The binder covers a helical surface of the ANTAR domain-containing protein from Pseudacidobacterium ailaaui, where leucines lie among acidic and basic side chains. It is a nanobody of 113 residues, numbered sequentially along the chain, as is the target, rather than by an antibody scheme.

Target: MVGVITMQHRLPYRHTSTEVRLLSTIGFLIGAEVERARLETENLQLSDRLETRKLLDRAKSVLQRTFHLTEDEAYSRMQRESRQRRKAMREIAEAILLNADLGRNQDEA

Starting design: EVQLVESGGGVVQPGGSLRLSCVASRIIISLSIMAWYRQTPGNQRDWLATILRSGKTYYADSVKGRFTVSRDNAKNTVYLQMNSLRPEDTALYYCRDSVRGYWGQGTLVTVSS

Here is the predicted structure of the unmutated complex.
């Protein structure tokens, strides 16, 4: 009667087994939430890098067509502007695309 | 593929207002450069407004002060609020992803006198 009866009233079987299941469920839910947040953050970072690459490629393409440059020449021009204006390459690319919009450019791709 | 779907066009009296929507799929609009254009029959598409990734906006002189571009990142939607509409604003309005060069199908706005 010793361990069995005492365990039956305070035994993990009712309160402790319920408490263990609850704590385990809470731990699983917290862990799943942390992993979901981590994956969402990683996905946003990957998306930002991919979109930035596409932005740079598009701006190079605009320069190539507009000034009859090679890809390397267009990239070098963007790098020079980035250094001279102390702006990130992304900002240089955005300015190039905005200028194309201002020229009422409808579709170059 | 990227899909841009414009809506909100219709018939409105001069001086009236409309809000156009452009719902995007397969891109994150807050990471792209989104623009609005319009086209009248027999003419090229005219640039109207652009919203950059930073949220900074730019407008053509013909619409500055009357039109406002904005976006709702949670709905992946770009808006064009058009106020003080004039008969010359009658056109097919397009949303564009300026980075990819994709266009929506357009939504018709008619300002009848």
């Amino acid at each position: 009667m010793v361990g069995v009866i005492t365990m039956q009233h305070r035994l993990p079987y009712r309160h402790t087994s319920t408490e263990v299941r609850l704590l385990s469920t809470i731990g699983f839910l917290i862990g799943a939430e942390v992993e979901r947040a981590r994956l969402e953050t990683e996905n946003l970072q990957l998306s930002d890098r991919l979109e930035t690459r596409k932005l740079l490629d598009r701006a190079k393409s605009v320069l190539q067509r507009t000034f009859h440059l090679t890809e390397d020449e267009a990239y070098s021009r963007m790098q020079r502007e980035s250094r001279q204006r102390r702006k990130a390459m992304r900002e240089i690319a955005e300015a190039i695309l905005l200028n194309a919009d201002l020229g009422r450019n409808q579709d170059e791709a | 593929e990227v899909q841009l779907v414009e809506s909100g066009g219709g018939v409105v009296q001069p001086g009236g207002s409309l809000r156009l929507s452009c719902v995007a799929s397969r891109i994150i609009i807050s990471l792209s450069i989104m623009a609005w254009y319009r086209q009248t029959p027999g003419n090229q598409r005219d640039w109207l407004a652009t919203i950059l990734r930073s949220g900074k906006t730019y407008y053509a002189d013909s619409v500055k002060g009357r039109f406002t571009v904005s976006r709702d990142n949670a709905k992946n939607t770009v808006y064009l609020q058009m106020n003080s509409l004039r008969p010359e604003d009658t056109a097919l309005y397009y949303c564009r992803d300026s980075v990819r060069g994709y266009w929506g199908q357009g939504t018709l706005v008619t300002v009848s006198s």

The site spans two stretches of the target, Leu44 to Arg58 and Arg90 to Asn105. Each trial makes replacements in the template, the best design so far, and is compared with it. However plausible they look, all structures and binding effects here are computed, not measured.

## Trial 1: I33A

On this prediction, I33A would make binding much weaker. In the template, Ile33 of CDR1 rests against the target's Glu94 and Leu97, whereas the alanine variant cannot be placed reliably on the target. Since this is the only replacement, the likely reading is that the position needs a nonpolar side chain with more reach than a methyl group.

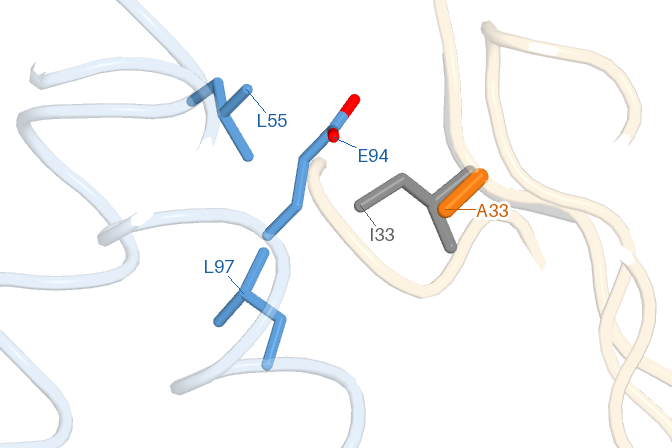
I33A laid onto the template's pose near target Leu55, Glu94 and Leu97, with the old side chain gray, the new one orange and target residues blue. Dashes in these pictures mark polar contacts in a single prediction; some don't hold up in repeat predictions, and the text doesn't count them.

## Trial 2: T50R and R100K

The T50R, R100K variant's affinity is estimated to be far lower than the template's. Thr50 in CDR2 touches the target's Leu98 and hydrogen bonds to its Asp101, while Arg100 in CDR3 forms a salt bridge with target Glu51. The variant has no dependable bound arrangement. Arginine may be too bulky for the threonine's place, and lysine keeps the charge at 100 but has less reach, so either could be responsible.

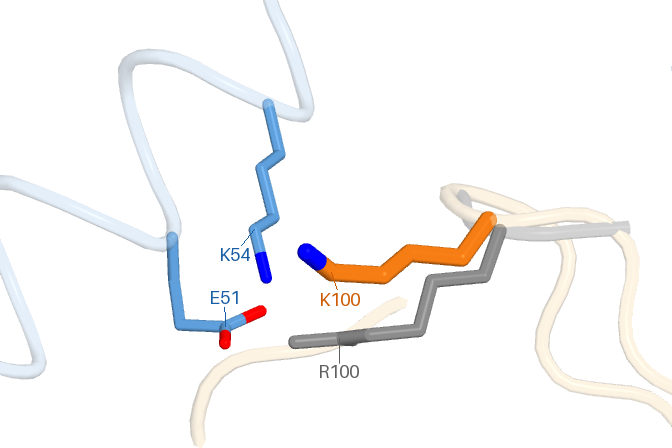
R100K laid onto the template's pose, beside target Glu51 and Lys54.

## Trial 3: I28V and T50D

The I28V and T50D pair is predicted to weaken affinity sharply, and leaves the binder's placement uncertain. Ile28 in CDR1 only grazes the target's Ser47, so shortening it seems a small matter. Aspartate at 50 would bring a negative charge next to target Asp101 and Leu98, where threonine offered a hydroxyl and a methyl. That makes T50D the likelier cause, although it is not tested alone.

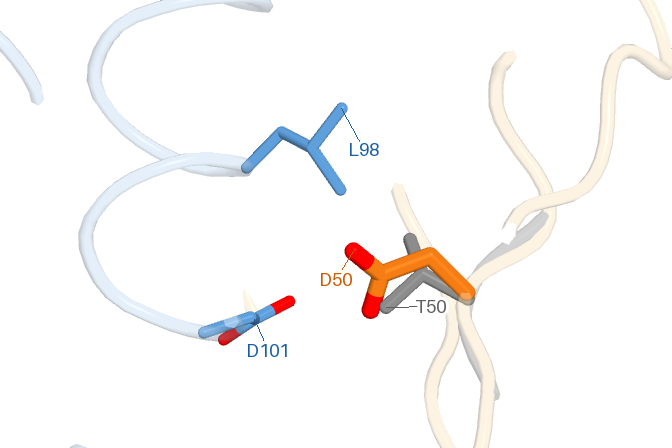
T50D laid onto the template's pose, beside target Leu98 and Asp101.

## Trial 4: S30R

Within the binder, S30R does not appreciably alter predicted affinity. Ser30 in CDR1 has no lasting contact with the target, and arginine only brushes the target's Leu44. The position seems to have room for a long side chain but little to gain from this one. The starting design remains the template.

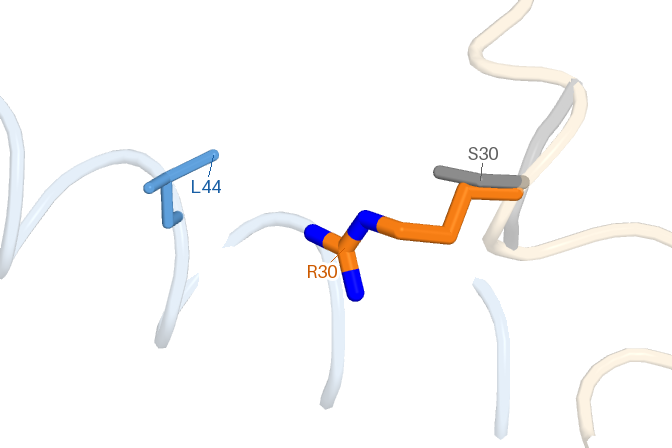
S30R and the target's Leu44.

## Trial 5: S30R, A35P and G101E

Following S30R, A35P and G101E, computed affinity increases relative to the template. Arg30 again skims the target's Leu44. At 35 in CDR1, proline sits more fully against target Asp101 than alanine did. In CDR3, Gly101 hardly reached the target's Arg58, but glutamate lies along it and forms salt bridges with both it and target Arg65. The binder's Val99 also gains a backbone hydrogen bond to Arg58, and its Arg96 is no longer close to that like charge.

Since S30R alone made little difference, the gain probably comes from the other replacements, with an acid suiting this basic patch. All three are carried forward.

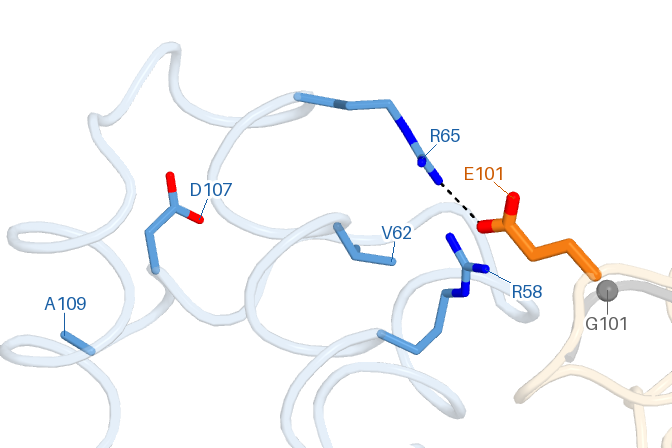
G101E among the target's Arg58, Val62 and Arg65.

## Trial 6: R53K, Y58I and S98H

Modelled binding after R53K, Y58I and S98H deteriorates severely, with no trustworthy pose. In the template, Arg53 of CDR2 forms a salt bridge with the target's Asp48, hydrogen bonds to its Thr52 and lies against its Arg90 despite their like charge. Tyr58, also in CDR2, covers target Leu98, and Ser98 in CDR3 lightly meets target Arg58, Leu97 and Asp101. Lysine may not reproduce arginine's bonding, isoleucine lacks the flat ring, and histidine adds bulk. These effects cannot be separated.

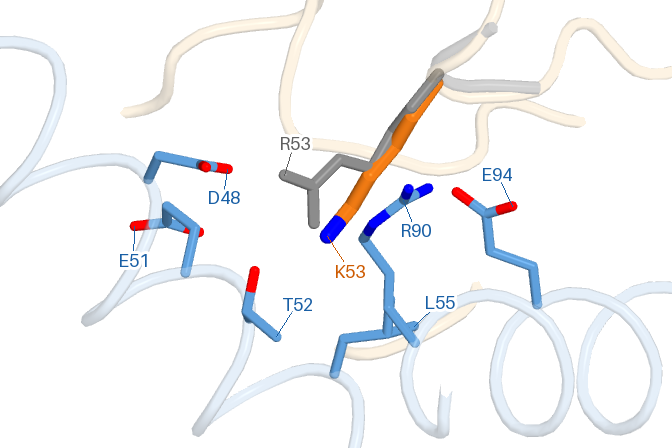
R53K laid onto the template's pose, near target Asp48, Thr52 and Arg90.

## Trial 7: P35Y and R53Y

On this prediction, P35Y with R53Y would make binding far weaker. No convincing complex emerges. Pro35 already sits against the target's Asp101, so a tyrosine ring may crowd that spot. Tyrosine at 53 gives up the positive charge that pairs with target Asp48.

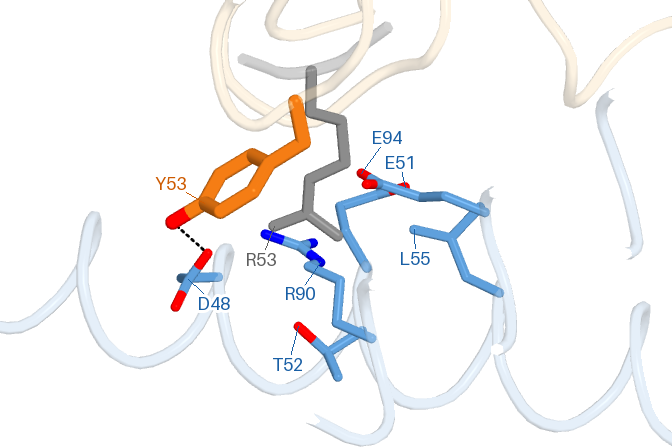
R53Y with the target's Asp48, Thr52 and Arg90.

## Trial 8: L31I, S98T and V99T

The L31I, S98T, V99T variant's affinity is estimated to be far below the template's, and its placement is unresolved. Leu31 in CDR1 lies across the target's Ser47, Asp48 and Glu51, and Val99 in CDR3 rests on its Lys54 and Leu55. Isoleucine at 31 and threonine at 98 both add branching next to the backbone, while threonine at 99 puts a hydroxyl in place of a methyl at a largely nonpolar contact. The replacements look conservative, yet together they are poorly tolerated.

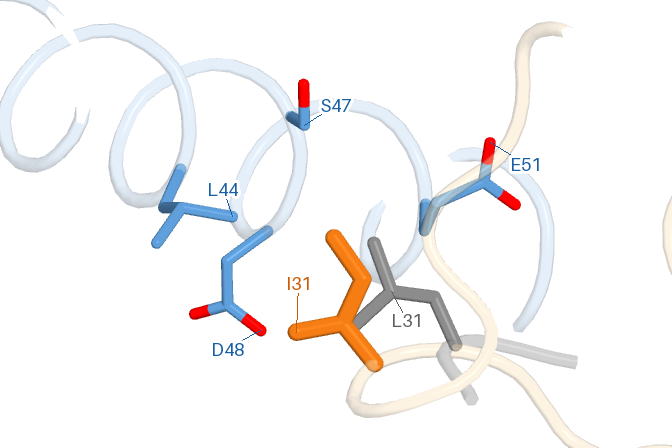
L31I beside the target's Leu44, Ser47, Asp48 and Glu51.

## Trial 9: P35Y, R53G and R100N

Together, P35Y, R53G and R100N greatly weaken predicted affinity. The variant finds no well-defined position on the target. Glycine and asparagine cannot make the arginines' salt bridges to target Asp48 and Glu51, and tyrosine may again be too large beside target Asp101. The lost charge pairs are a plausible cause, but P35Y is shared with trial 7 and could contribute to both results.

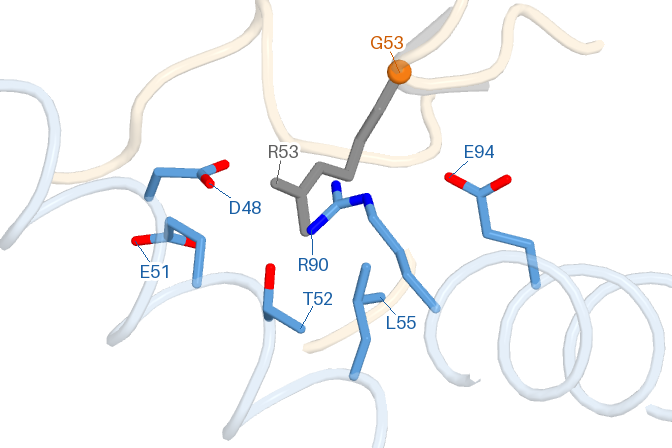
R53G near the target's Asp48, Thr52 and Arg90.

## Trial 10: R30L, L31I and E101M

Within the binder, R30L, L31I and E101M decrease its expected affinity by a wide margin. The pose shifts. Leu30 grazes the target's Glu51 instead of its Leu44, and Ile31 keeps none of leucine's steady contacts. Met101 lies against target Arg58 and Ala109 but cannot form glutamate's salt bridges. The binder's Arg53 also loses target Thr52 and Arg90, and its Val99 loses the backbone bond to Arg58. L31I has now appeared in two much weaker predictions, though always with other replacements.

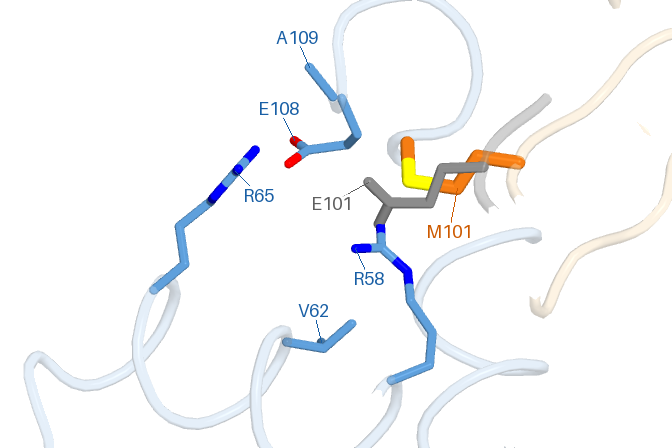
E101M among the target's Arg58, Arg65 and Ala109.

## Trial 11: I33M and S98P

With the template as reference, predicted affinity following I33M and S98P increases. Met33 meets the same target residues as isoleucine, Glu94 and Leu97. Pro98 makes only light contact, as serine did, now with target Leu55, Arg58 and Leu97. The framework's Trp47 gains target Leu98 while the binder's Thr50 loses it, and Leu31 draws away from target Ser47 and Glu51.

These contacts do not clearly explain the gain. Flexible methionine may fit better, or proline may stiffen CDR3 in a useful shape. Both replacements enter the template.

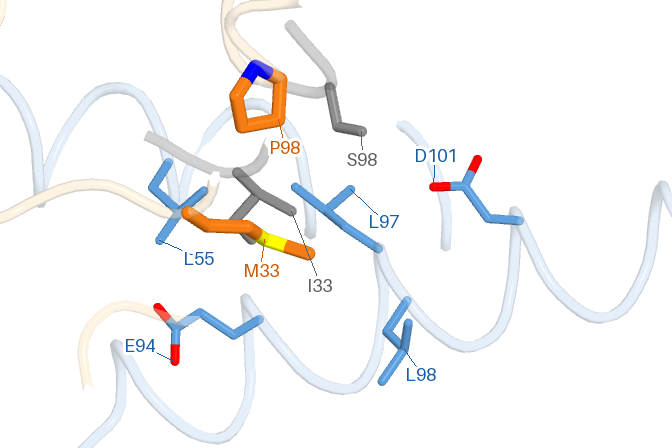
I33M and S98P near the target's Leu55, Glu94 and Leu97.

## Trial 12: R53S, P98Y and E101D

Computed binding after R53S, P98Y and E101D deteriorates. Ser53 hydrogen bonds to the target's Arg90 and Glu94 but gives up the salt bridge to its Asp48. Tyr98 makes fuller contact than proline, lying against target Leu97 and Asp101 and hydrogen bonding to the latter, with a backbone bond to target Arg58. The binder's new Asp101 keeps the salt bridge to Arg58. The added contacts may fail to offset the loss of the Asp48 pairing or of proline's rigidity.

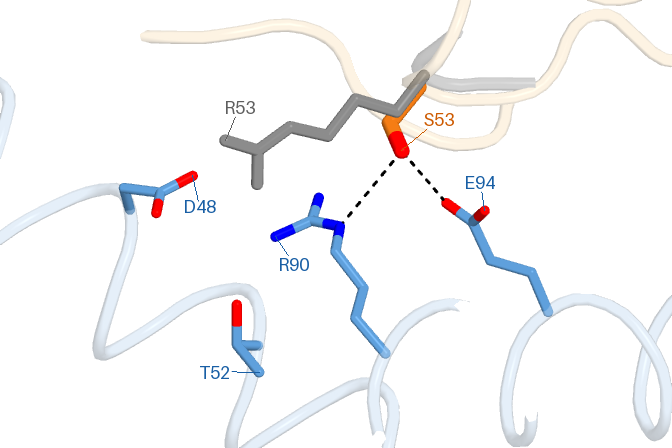
R53S with the target's Asp48, Arg90 and Glu94.

## Trial 13: P35A, P98S and E101G

On this prediction, P35A, P98S and E101G, which all restore starting residues, would make binding weaker. Ala35 just reaches the target's Asp101, as proline does in this template, and Ser98 gains a hydrogen bond to it. Gly101, however, cannot form the salt bridge to target Arg58. Elsewhere, the binder's Leu31 regains target Ser47 and Glu51, while Met33 loses target Glu94 and Trp47 loses target Leu98. The result supports the two prolines and the glutamate as a group, without ranking them.

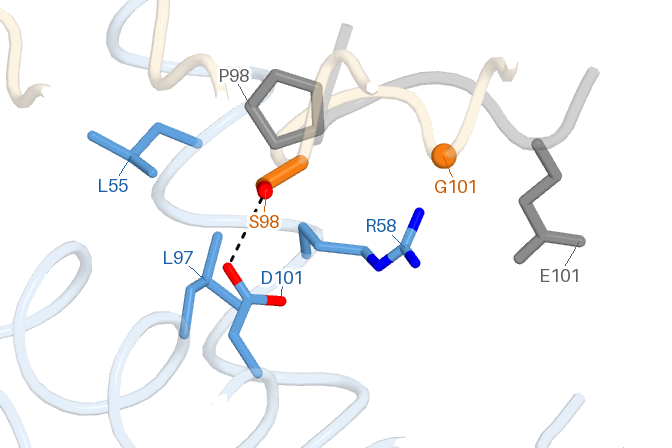
P98S and E101G near the target's Leu55, Arg58, Leu97 and Asp101.

## Trial 14: L52S, R53S and Y58D

The L52S, R53S, Y58D variant's affinity is estimated to be much lower than the template's. All three lie in CDR2. Ser52 keeps only a trace of leucine's contact with the target's Glu94, Ser53 again trades the target's Asp48 for hydrogen bonds to its Arg90 and Glu94, and Asp58 no longer covers target Leu98. The binder shifts, parting Met33 from target Leu97 and Trp47 from target Asp101 and Asn105. New contacts, such as Pro35 on target Leu98, apparently do not make up for the lost nonpolar bulk and charge pairing.

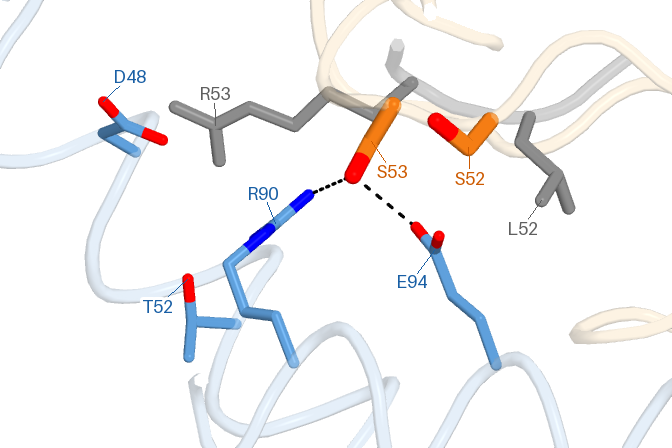
R53S and L52S near the target's Asp48, Arg90 and Glu94.

## Trial 15: S32K

S32K improves predicted affinity for the target. Ser32 in CDR1 has no steady partner, whereas lysine lies along the target's Glu51 and forms a salt bridge with it. The binder's Leu31, Pro98 and Arg100 also settle against target Ser47, Leu97 and Lys54, respectively. This replacement is made alone, so the gain belongs to it, probably because a long basic side chain suits the acidic patch. Lys32 joins the template.

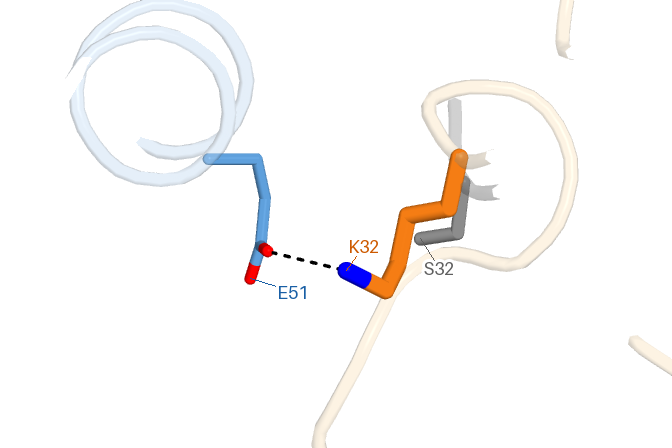
S32K and the target's Glu51.

## Trial 16: R30Y, L52D and R53Y

Within the binder, R30Y, L52D and R53Y greatly decrease modelled affinity, and the bound arrangement becomes uncertain. In the template, Arg30 now rests on the target's Leu44 and Leu52 on its Glu94. Aspartate at 52 would set one acid against another, and tyrosine at 53 again removes the charge that pairs with target Asp48. Both are plausible causes, and the part played by Tyr30 is unknown.

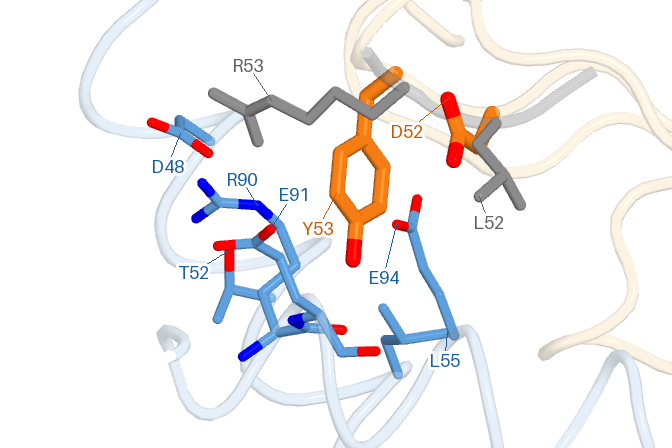
R53Y and L52D laid onto the template's pose, near target Asp48, Arg90 and Glu94.

## The final design

The best design is that of trial 15, carrying S30R, S32K, I33M, A35P, S98P and G101E. It is predicted to bind far better than the start, with a confidently modelled interface.

Final design: EVQLVESGGGVVQPGGSLRLSCVASRIIIRLKMMPWYRQTPGNQRDWLATILRSGKTYYADSVKGRFTVSRDNAKNTVYLQMNSLRPEDTALYYCRDPVREYWGQGTLVTVSS

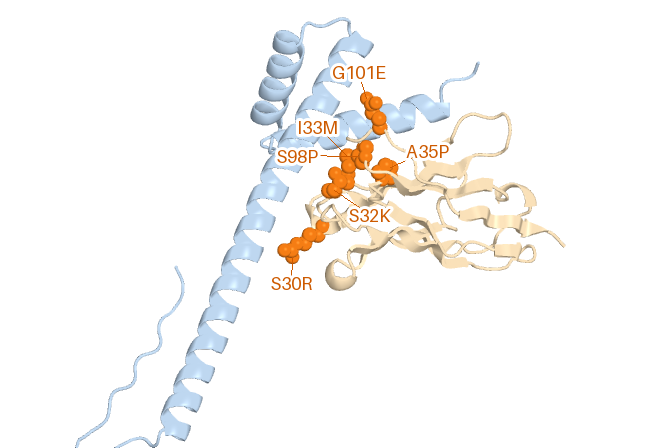
The whole final complex, with the target pale blue, the binder pale orange and side chains that differ from the start as orange spheres.

## What this target wants

The predictions favor basic side chains facing the target's acidic patch: Lys32 and Arg100 at Glu51, and Arg53 at Asp48. Lys32 has the most direct support. Every variant lacking Arg53 fares worse, though each carries other replacements too.

They also favor nonpolar cover along the helices. Binder position 33 needs a sizeable side chain, methionine or isoleucine, against target Glu94 and Leu97. The final model places the binder's Leu31 on target Leu44, Ser47 and Asp48, Leu52 on target Glu94, Val99 on target Lys54 and Leu55, and Trp47 and Tyr58 on target Leu98, while the framework's Tyr37 hydrogen bonds to target Asp101. Prolines at binder positions 35 and 98 and glutamate at 101 are favored as a group, although Pro35 and Glu101 are not among the final model's steady contacts.

The clearest thing to avoid is alanine at 33. On the evidence of combined replacements only, the predictions also disfavor charged residues at 50, tyrosine at 35, isoleucine at 31, and small polar or acidic residues in place of the binder's Leu52 and Tyr58.